The target was a type II toxin-antitoxin system RelE/ParE family toxin from Catenibacterium.

Target sequence: MNLRYTRQARADLRNPMRLNPKIVKLCAVLKTHPEIGGQLSNRTGWTTDLYYVIAGKYSIFYKYDHDTVTIIRILTNEEKYMNVIFGDK

Starting antibody Fv, numbered sequentially along each chain: VH: QVQLVQSGAEVKKPGASVKVSCKASGYTSKISLINWVRQAPGQGLEWMGWIIDGKGDPNYAQKVQGRVTMTADTSTSTAYMDLRSLRSDDTAVYYCARERVLDDSDYMDVWGQGTTVTVSS VL: DIVMTQTPLSLSVTPGQPASISCKSSQSLVDTFGDSELYWYLQKPGQPPQLLIYKASNRFSGVPDRFSGSGSGTDFTLKISRVEAEDVGIYYCMQDFQLPFTFGQGTKVEIK

Folding the sequences together gives this model.
């Protein structure tokens, strides 16, 4: 499958500047196994097509179709993801 | 309780290829990542890359990029490292090492016994 | 690439005496959570490496408490409070803060 990043996801990765192996591993897993994530609608009760995976101190929020996985946000578990993801809507 | 068992020693000539296998045994239901690390005689450890279980794209160290292919067969729980265009400085013991990806235990906690590859004319 | 530098490269220790190994990285290994992504391995003679310490100071399961790790950022230390015969081997520090993963040159610990 193709792996893509939103502008916001790329911004999440820039600070600090890094080739973070944990993030690389997670994104590589999602590229081949996007079905392993939880549906965010089930966790929150909000209408959304987003999926999430939690590994260690990170959460990756994404969506996928037949041939593409799109990484939406990469947040630490200390961040209030509801405000970050839904707070401007 | 996971064990990694590697294929046996190999003797190769320069220009040949070698394919080392790494079979996982023991119970696991989580996605694993297999690292490949080599150690030349009397030298330290050098990371070569990884492959994630299933159909994932591998990640290779720059030094071996273009000469190595890492694959995994989930049906047999076996990872493979194929190193081509062998040179004498590829003589080393080759290790596979497992990490789990989806929790805080993402460190190389289980290692194979090693596979000695000797490249000589 | 992050260069990992170990000192000393060789160490002869009388049984029951302490040992100390230094590891320095060419750049900070501190992640966004304040953890230092530094690991210690022991390679006993004829064996593959085994994990001793993860994230600078945490002992891996089953590792005796005579092993301790300390340090943050670029300077790290592995200490063995009382060296035993089974502790003989080569000790490596390793970083997984960024790709490629890199190891120190190793420190050979021998019993005198």
């Amino acid at each position: 499958m193709n792996l893509r990043y939103t502008r916001q996801a790329r911004a999440d990765l820039r600070n600090p500047m890094r080739l973070n192996p944990k993030i690389v591993k997670l994104c590589a897993v999602l590229k081949t196994h996007p079905e392993i994530g939880g549906q965010l609608s089930n966790r929150t009760g909000w209408t959304t097509d987003l999926y999430y995976v939690i590994a260690g101190k990170y959460s990756i929020f994404y969506k996928y179709d037949h041939d593409t996985v799109t990484i939406i946000r990469i947040l630490t578990n200390e961040e209030k993801y509801m405000n970050v993801i839904f707070g401007d809507k | 309780q996971v064990q990694l068992v590697q294929s046996g020693a190999e003797v190769k000539k320069p220009g040949a290829s070698v394919k080392v296998s790494c079979k996982a045994s023991g119970y696991t239901s989580k996605i694993s990542l297999i690292n490949w690390v080599r150690q030349a005689p009397g030298q330290g450890l050098e990371w070569m890359g990884w492959i994630i279980d299933g159909k994932g794209d591998p990640n290779y160290a720059q030094k071996v990029q273009g000469r190595v292919t890492m694959t995994a067969d989930t049906s047999t729980s076996t990872a493979y490292m194929d190193l081509r265009s062998l040179r004498s400085d590829d003589t080393a013991v080759y290790y596979c090492a497992r990490e789990r990806v989806l929790d805080d235990s993402d460190y190389m906690d289980v290692w194979g016994q090693g596979t000695t590859v000797t490249v000589s004319s | 690439d992050i260069v990992m530098t170990q000192t000393p490269l060789s160490l002869s220790v009388t049984p029951g005496q302490p040992a100390s190994i230094s590891c320095k990285s060419s750049q900070s290994l501190v992640d966004t959570f304040g953890d230092s992504e530094l690991y210690w391995y022991l390679q006993k003679p004829g064996q593959p490496p085994q994990l001793l310490i993860y994230k600078a100071s945490n002992r891996f399961s089953g590792v005796p408490d005579r092993f301790s790790g300390s340090g943050s950022g670029t300077d790290f230390t592995l200490k063995i409070s009382r060296v035993e015969a089974e502790d003989v081997g080569i000790y490596y520090c390793m970083q997984d803060f960024q790709l490629p993963f890199t190891f120190g040159q190793g420190t050979k610990v021998e019993i005198k």

All the structures and effects described here were predicted by a model, and none was tested in an experiment.

The first round made the light-chain substitution F101I, in CDR-L3, and gave a poorer predicted binder than the starting design, our initial reference. Phe101 had rested against Pro21 in a target helix, whereas the variant could not be placed with confidence. Isoleucine, which branches close to the backbone, may have had the wrong shape for that spot.

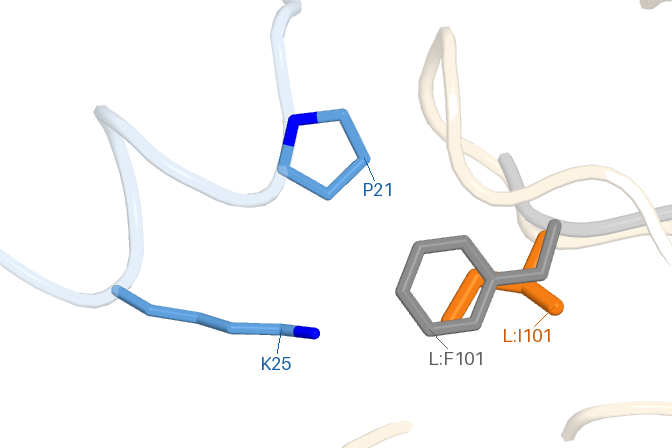
Light-chain F101I beside target Pro21 and Lys25, with the old side chain gray, the new one orange and target residues blue. Here and below, any dashes link polar atoms that lie close in one sampled model; the discussion ignores those that don't recur across predictions.

In round two, heavy-chain D103N in CDR-H3 left the prediction essentially unchanged and was not kept. Asp103 had only grazed target Gly56, and asparagine made no lasting contact, so this charge probably mattered little.

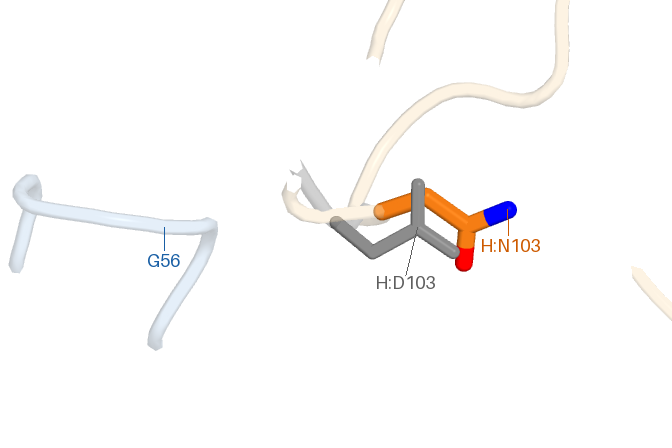
Heavy-chain D103N near target Gly56.

Next came light-chain L99D in CDR-L3, and the predicted effect was negative. Leu99 had lain against target Pro21 and Val24, its backbone hydrogen-bonded to that of target Leu19. With aspartate, no reliable binding mode emerged, plausibly because a carboxylate is costly to bury against nonpolar side chains.

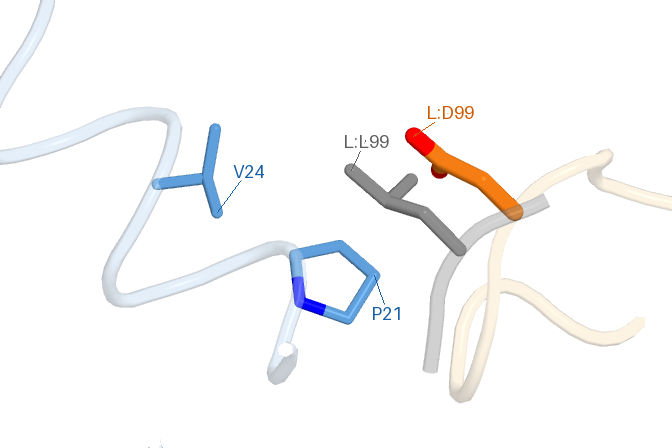
Light-chain L99D with target Pro21 and Val24.

Round four paired heavy-chain L102A with light-chain D35G and came out behind in the prediction. Leu102 in CDR-H3 had touched target Ile36, while Asp35 in CDR-L1 had formed a salt bridge with target Lys57. The variant's placement was uncertain, and trimming either side chain could have been responsible.

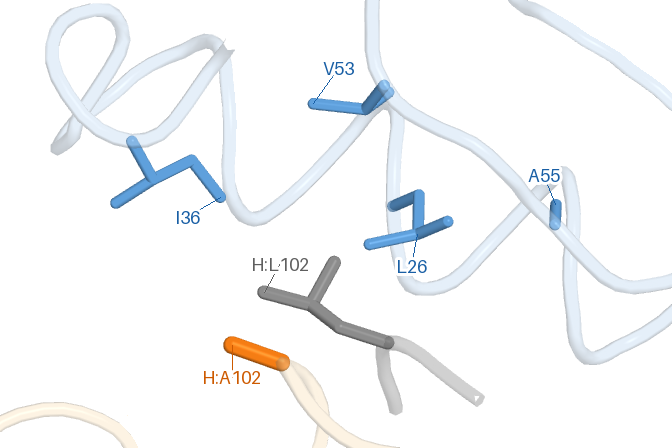
Heavy-chain L102A among target Leu26, Ile36, Val53 and Ala55.

With heavy-chain G54Q and L102V in round five, the modelled interface deteriorated. Gly54 in CDR-H2 had made no stable contact, and no dependable structure showed what glutamine did there. Valine may have shortened the loop's reach toward target Ile36, but this round could not separate the substitutions.

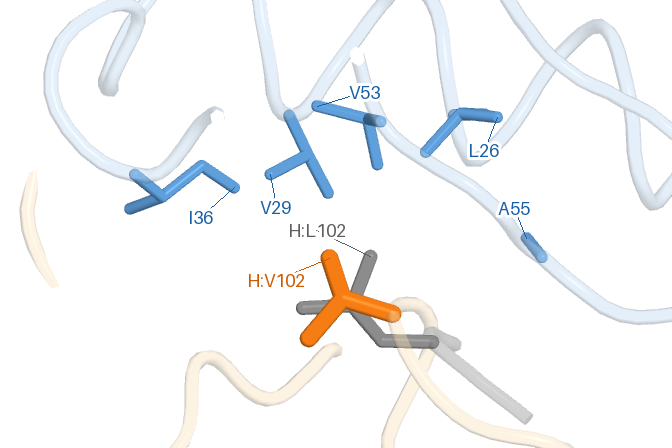
Heavy-chain L102V with target Leu26, Val29, Ile36, Val53 and Ala55.

Round six, heavy-chain E99Y and V101D in CDR-H3, produced a poorer predicted binder. Glu99 had paired with the charge of target Lys25, and Val101 had leaned on that lysine and target Val29. The variant found no convincing fit, perhaps from losing the salt bridge, putting a charge on a nonpolar surface, or both.

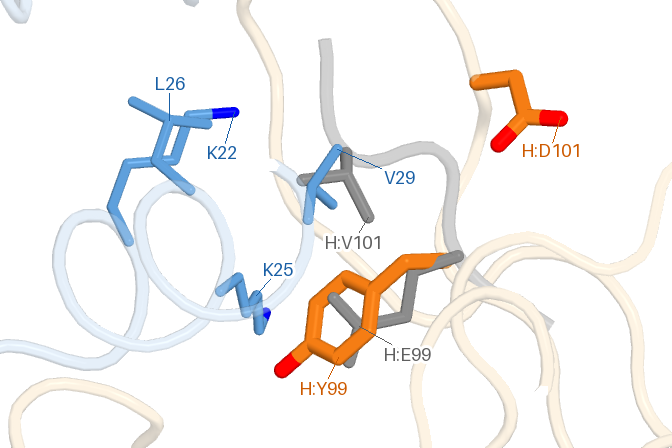
Heavy-chain E99Y and V101D, overlaid on the reference pose, near target Lys22, Lys25, Leu26 and Val29.

Round seven combined heavy-chain W50D, D103Q and D106Y, with a negative predicted effect. Trp50 in CDR-H2 had covered target Pro21, Val24 and Lys25, and Asp106 in CDR-H3 had formed a salt bridge with target Lys22. The new contacts could not be established. Losing that aromatic surface or that charge pair seemed a likelier cause than changing the peripheral Asp103.

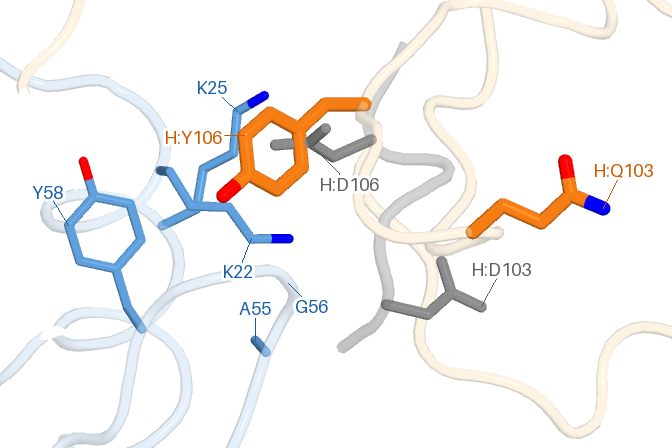
Heavy-chain D103Q and D106Y, overlaid on the reference pose, with target Lys22, Lys25, Ala55, Gly56 and Tyr58.

Round eight combined heavy-chain I52V and V101P, and the modelled interface improved, making this the new reference. In CDR-H2, Val52 kept the contacts with target Ala28 and Val29 and exchanged Lys25 for Thr32. Pro101 still sat against target Lys25 and Val29 and added a backbone hydrogen bond to Lys22, although light-chain Leu99 lost touch with target Val24. Proline may have steadied CDR-H3 while remaining nonpolar, but neither substitution was tried alone.

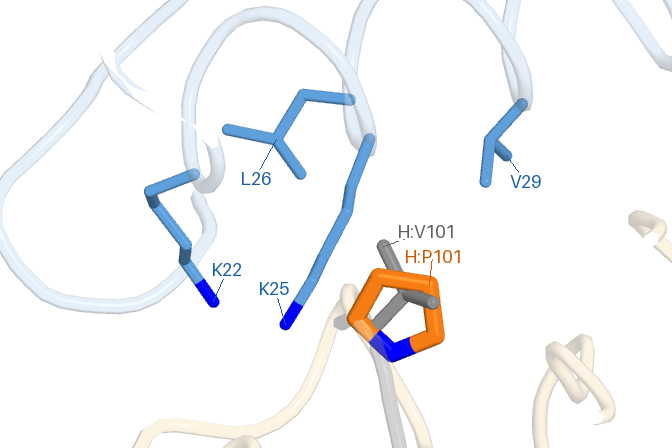
Heavy-chain V101P beside target Lys22, Lys25, Leu26 and Val29.

Heavy-chain P101Q, in round nine, came out far behind in the prediction. Where proline had fitted against the target helix, glutamine gave no trustworthy arrangement. Together with the earlier aspartate variant, this suggested that the position preferred a compact, nonpolar residue.

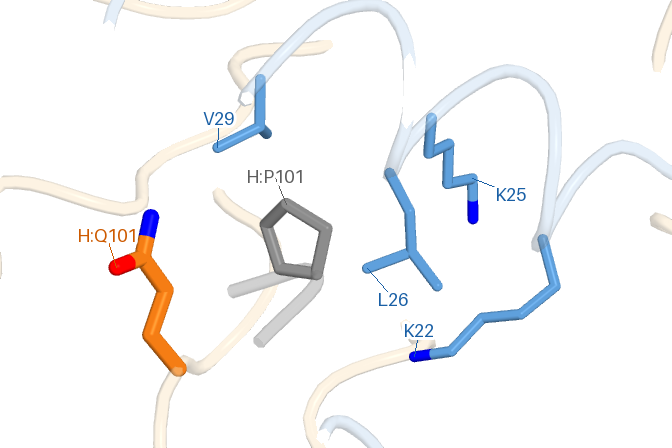
Heavy-chain P101Q, overlaid on the reference pose, with target Lys22, Lys25, Leu26 and Val29.

Round ten tried heavy-chain L102V by itself, and the result was a poorer predicted binder. In this reference leucine reached target Val29 and Ile36, but valine reached only Ile36. Heavy-chain Pro101 also lost target Val29, and heavy-chain Asp106 lost its salt bridge to target Lys25 while settling against Lys22. Light-chain Lys55 came close to the like charge of that same Lys22. The shorter side chain apparently disturbed the seating of its neighbours.

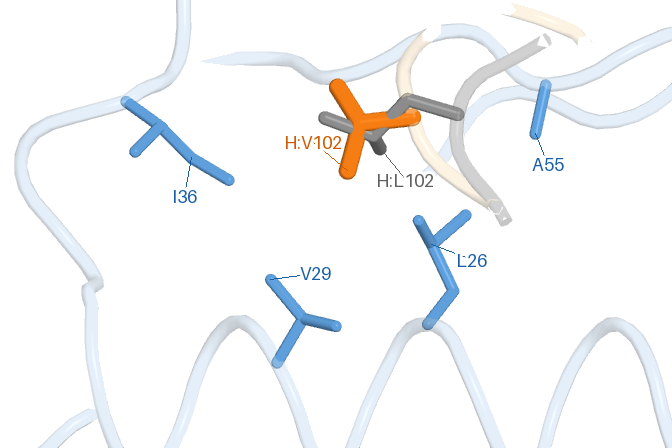
Heavy-chain L102V among target Leu26, Val29, Ile36 and Ala55.

In round eleven, light-chain F101L came out level in the prediction and was not adopted. Phenylalanine had touched target Pro21 and Lys25, and leucine retained only Pro21. New contacts may have compensated: heavy-chain Trp50 met target Pro21, light-chain Leu99 regained Val24, and light-chain Asp96 formed a salt bridge with Lys25. Leucine thus seemed easier to accommodate than isoleucine, though the two were tried in different backgrounds.

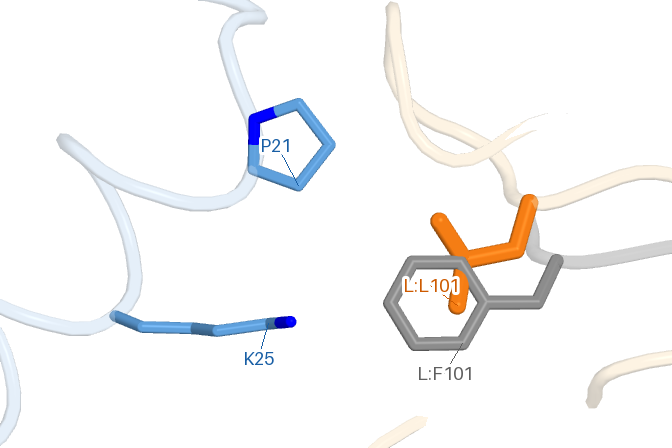
Light-chain F101L beside target Pro21 and Lys25.

Round twelve introduced heavy-chain G56L in CDR-H2, and the modelled interface deteriorated sharply. Gly56 had only brushed target Thr32, yet the variant could not be positioned reliably. There may have been no room for a side chain, or the loop may have needed glycine's backbone freedom.

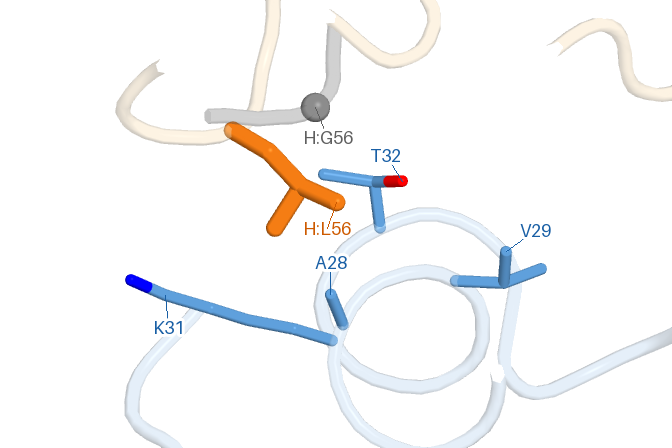
Heavy-chain G56L near target Ala28, Val29, Lys31 and Thr32.

Round thirteen, light-chain F97H in CDR-L3, gave a better predicted binder, which became the reference. Both rings made only glancing contact with target Pro21, so the contacts did not explain the gain.

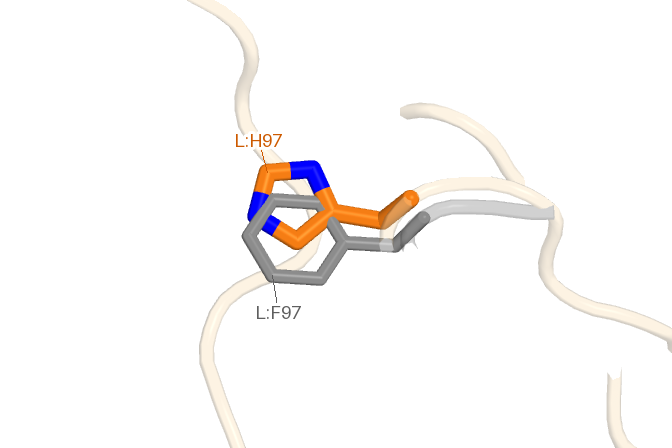
Light-chain F97H, with no target residue near enough to be drawn.

Round fourteen brought heavy-chain I31P together with light-chain F33V and D96E. The predicted effect was positive, and all three were carried forward. Pro31 in CDR-H1 preserved the packing against target Val29, His33 and Ile36, as Val33 in CDR-L1 did against target Lys57, Tyr58 and Thr76. Asp96 had scarcely reached target Pro21 and Lys25, whereas the longer Glu96 formed salt bridges with Lys22 and Lys25.

Elsewhere, heavy-chain Leu102 gained target Val53 and light-chain Asp31 hydrogen-bonded to target Tyr58, while heavy-chain Glu99 lost its packing against Lys25 but kept the salt bridge. The extra reach of Glu96 was a plausible explanation for the gain, though no variant isolated it.

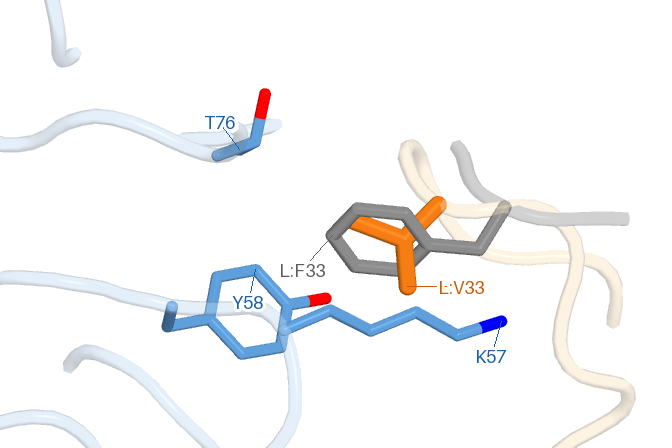
Light-chain F33V with target Lys57, Tyr58 and Thr76.

Light-chain H97V, in round fifteen, had a neutral predicted effect, so histidine stayed. Either residue merely skimmed target Leu19 and Pro21. Heavy-chain Asp104 gained contact with target Gly56, and light-chain Thr32 a hydrogen bond to target Asn20, without evident benefit.

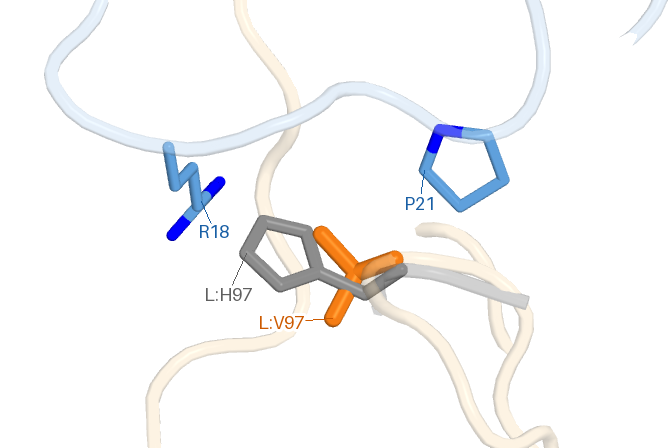
Light-chain H97V near target Arg18 and Pro21.

Round sixteen joined heavy-chain V52F and E99K with light-chain D31V and yielded a far poorer predicted binder. With no credible placement, the reasons could only be inferred. Phenylalanine may have crowded target Ala28, Val29 and Thr32, where valine had fitted. Lysine put a positive charge where glutamate had paired with target Lys25, and the light-chain valine lacked the carboxylate of Asp31, which had hydrogen-bonded to target Tyr58.

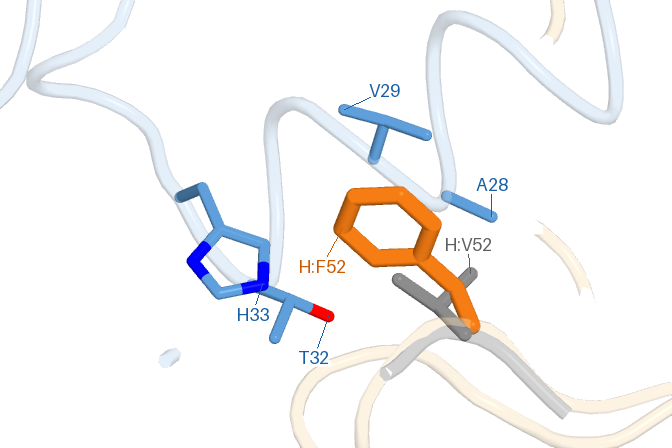
Heavy-chain V52F, overlaid on the reference pose, beside target Ala28, Val29, Thr32 and His33.

In round seventeen, heavy-chain V52L with light-chain D35Y and E96L came out far behind in the prediction. Leu52 held target Ala28 and Val29 but lost Thr32. Tyr35 lay against target Lys57 without the former salt bridge, and Leu96 gave up the bridges to target Lys22 and Lys25, hardly touching Pro21. Heavy-chain Asp53 also lost its backbone hydrogen bond to target His33, and heavy-chain Leu102 its contact with Val53. The missing charge pairs probably mattered, though their share could not be isolated.

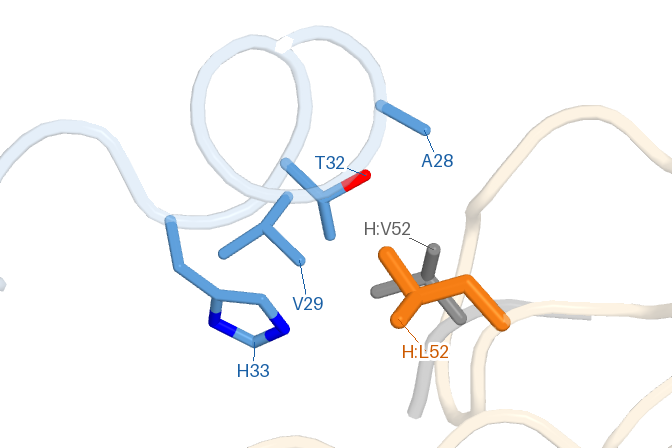
Heavy-chain V52L beside target Ala28, Val29, Thr32 and His33.

The best design was therefore the one from round fourteen, carrying heavy-chain I31P, I52V and V101P and light-chain F33V, D96E and F97H. It was a far better predicted binder than the start, although its interface was modelled with only moderate confidence.

Final sequence: VH: QVQLVQSGAEVKKPGASVKVSCKASGYTSKPSLINWVRQAPGQGLEWMGWIVDGKGDPNYAQKVQGRVTMTADTSTSTAYMDLRSLRSDDTAVYYCARERPLDDSDYMDVWGQGTTVTVSS VL: DIVMTQTPLSLSVTPGQPASISCKSSQSLVDTVGDSELYWYLQKPGQPPQLLIYKASNRFSGVPDRFSGSGSGTDFTLKISRVEAEDVGIYYCMQEHQLPFTFGQGTKVEIK

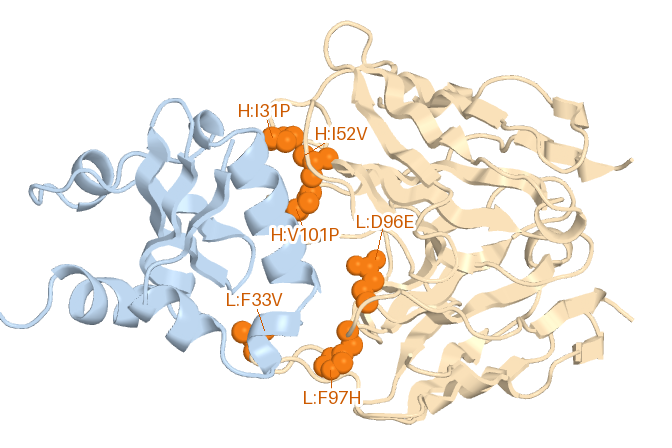
The final complex, with the target pale blue, the binder pale orange and side chains that differ from the start as orange spheres.

So what did this target want? The predictions favored acidic side chains facing its lysines. Heavy-chain Glu99 and Asp106 and light-chain Glu37 and Glu96 gathered around target Lys22 and Lys25, while heavy-chain Asp57 met Lys31 and light-chain Asp35 met Lys57.

They also favored closely fitted nonpolar packing along the target surface from Pro21 to Ile36. On the heavy chain, that meant compact residues at 31, 52 and 101, the broad ring of Trp50 and the full reach of Leu102. On the light chain, it meant Leu99 and either phenylalanine or leucine at 101, with valine sufficient at 33 against the separate patch around target Tyr58.

The predictions argued against polar or charged residues at these packing sites, shortening heavy-chain Leu102, isoleucine at light-chain 101 and bulk at heavy-chain Gly56. With less certainty, since those substitutions came in groups, they also argued against enlarging heavy-chain Val52 or removing the acids that paired with the target's lysines.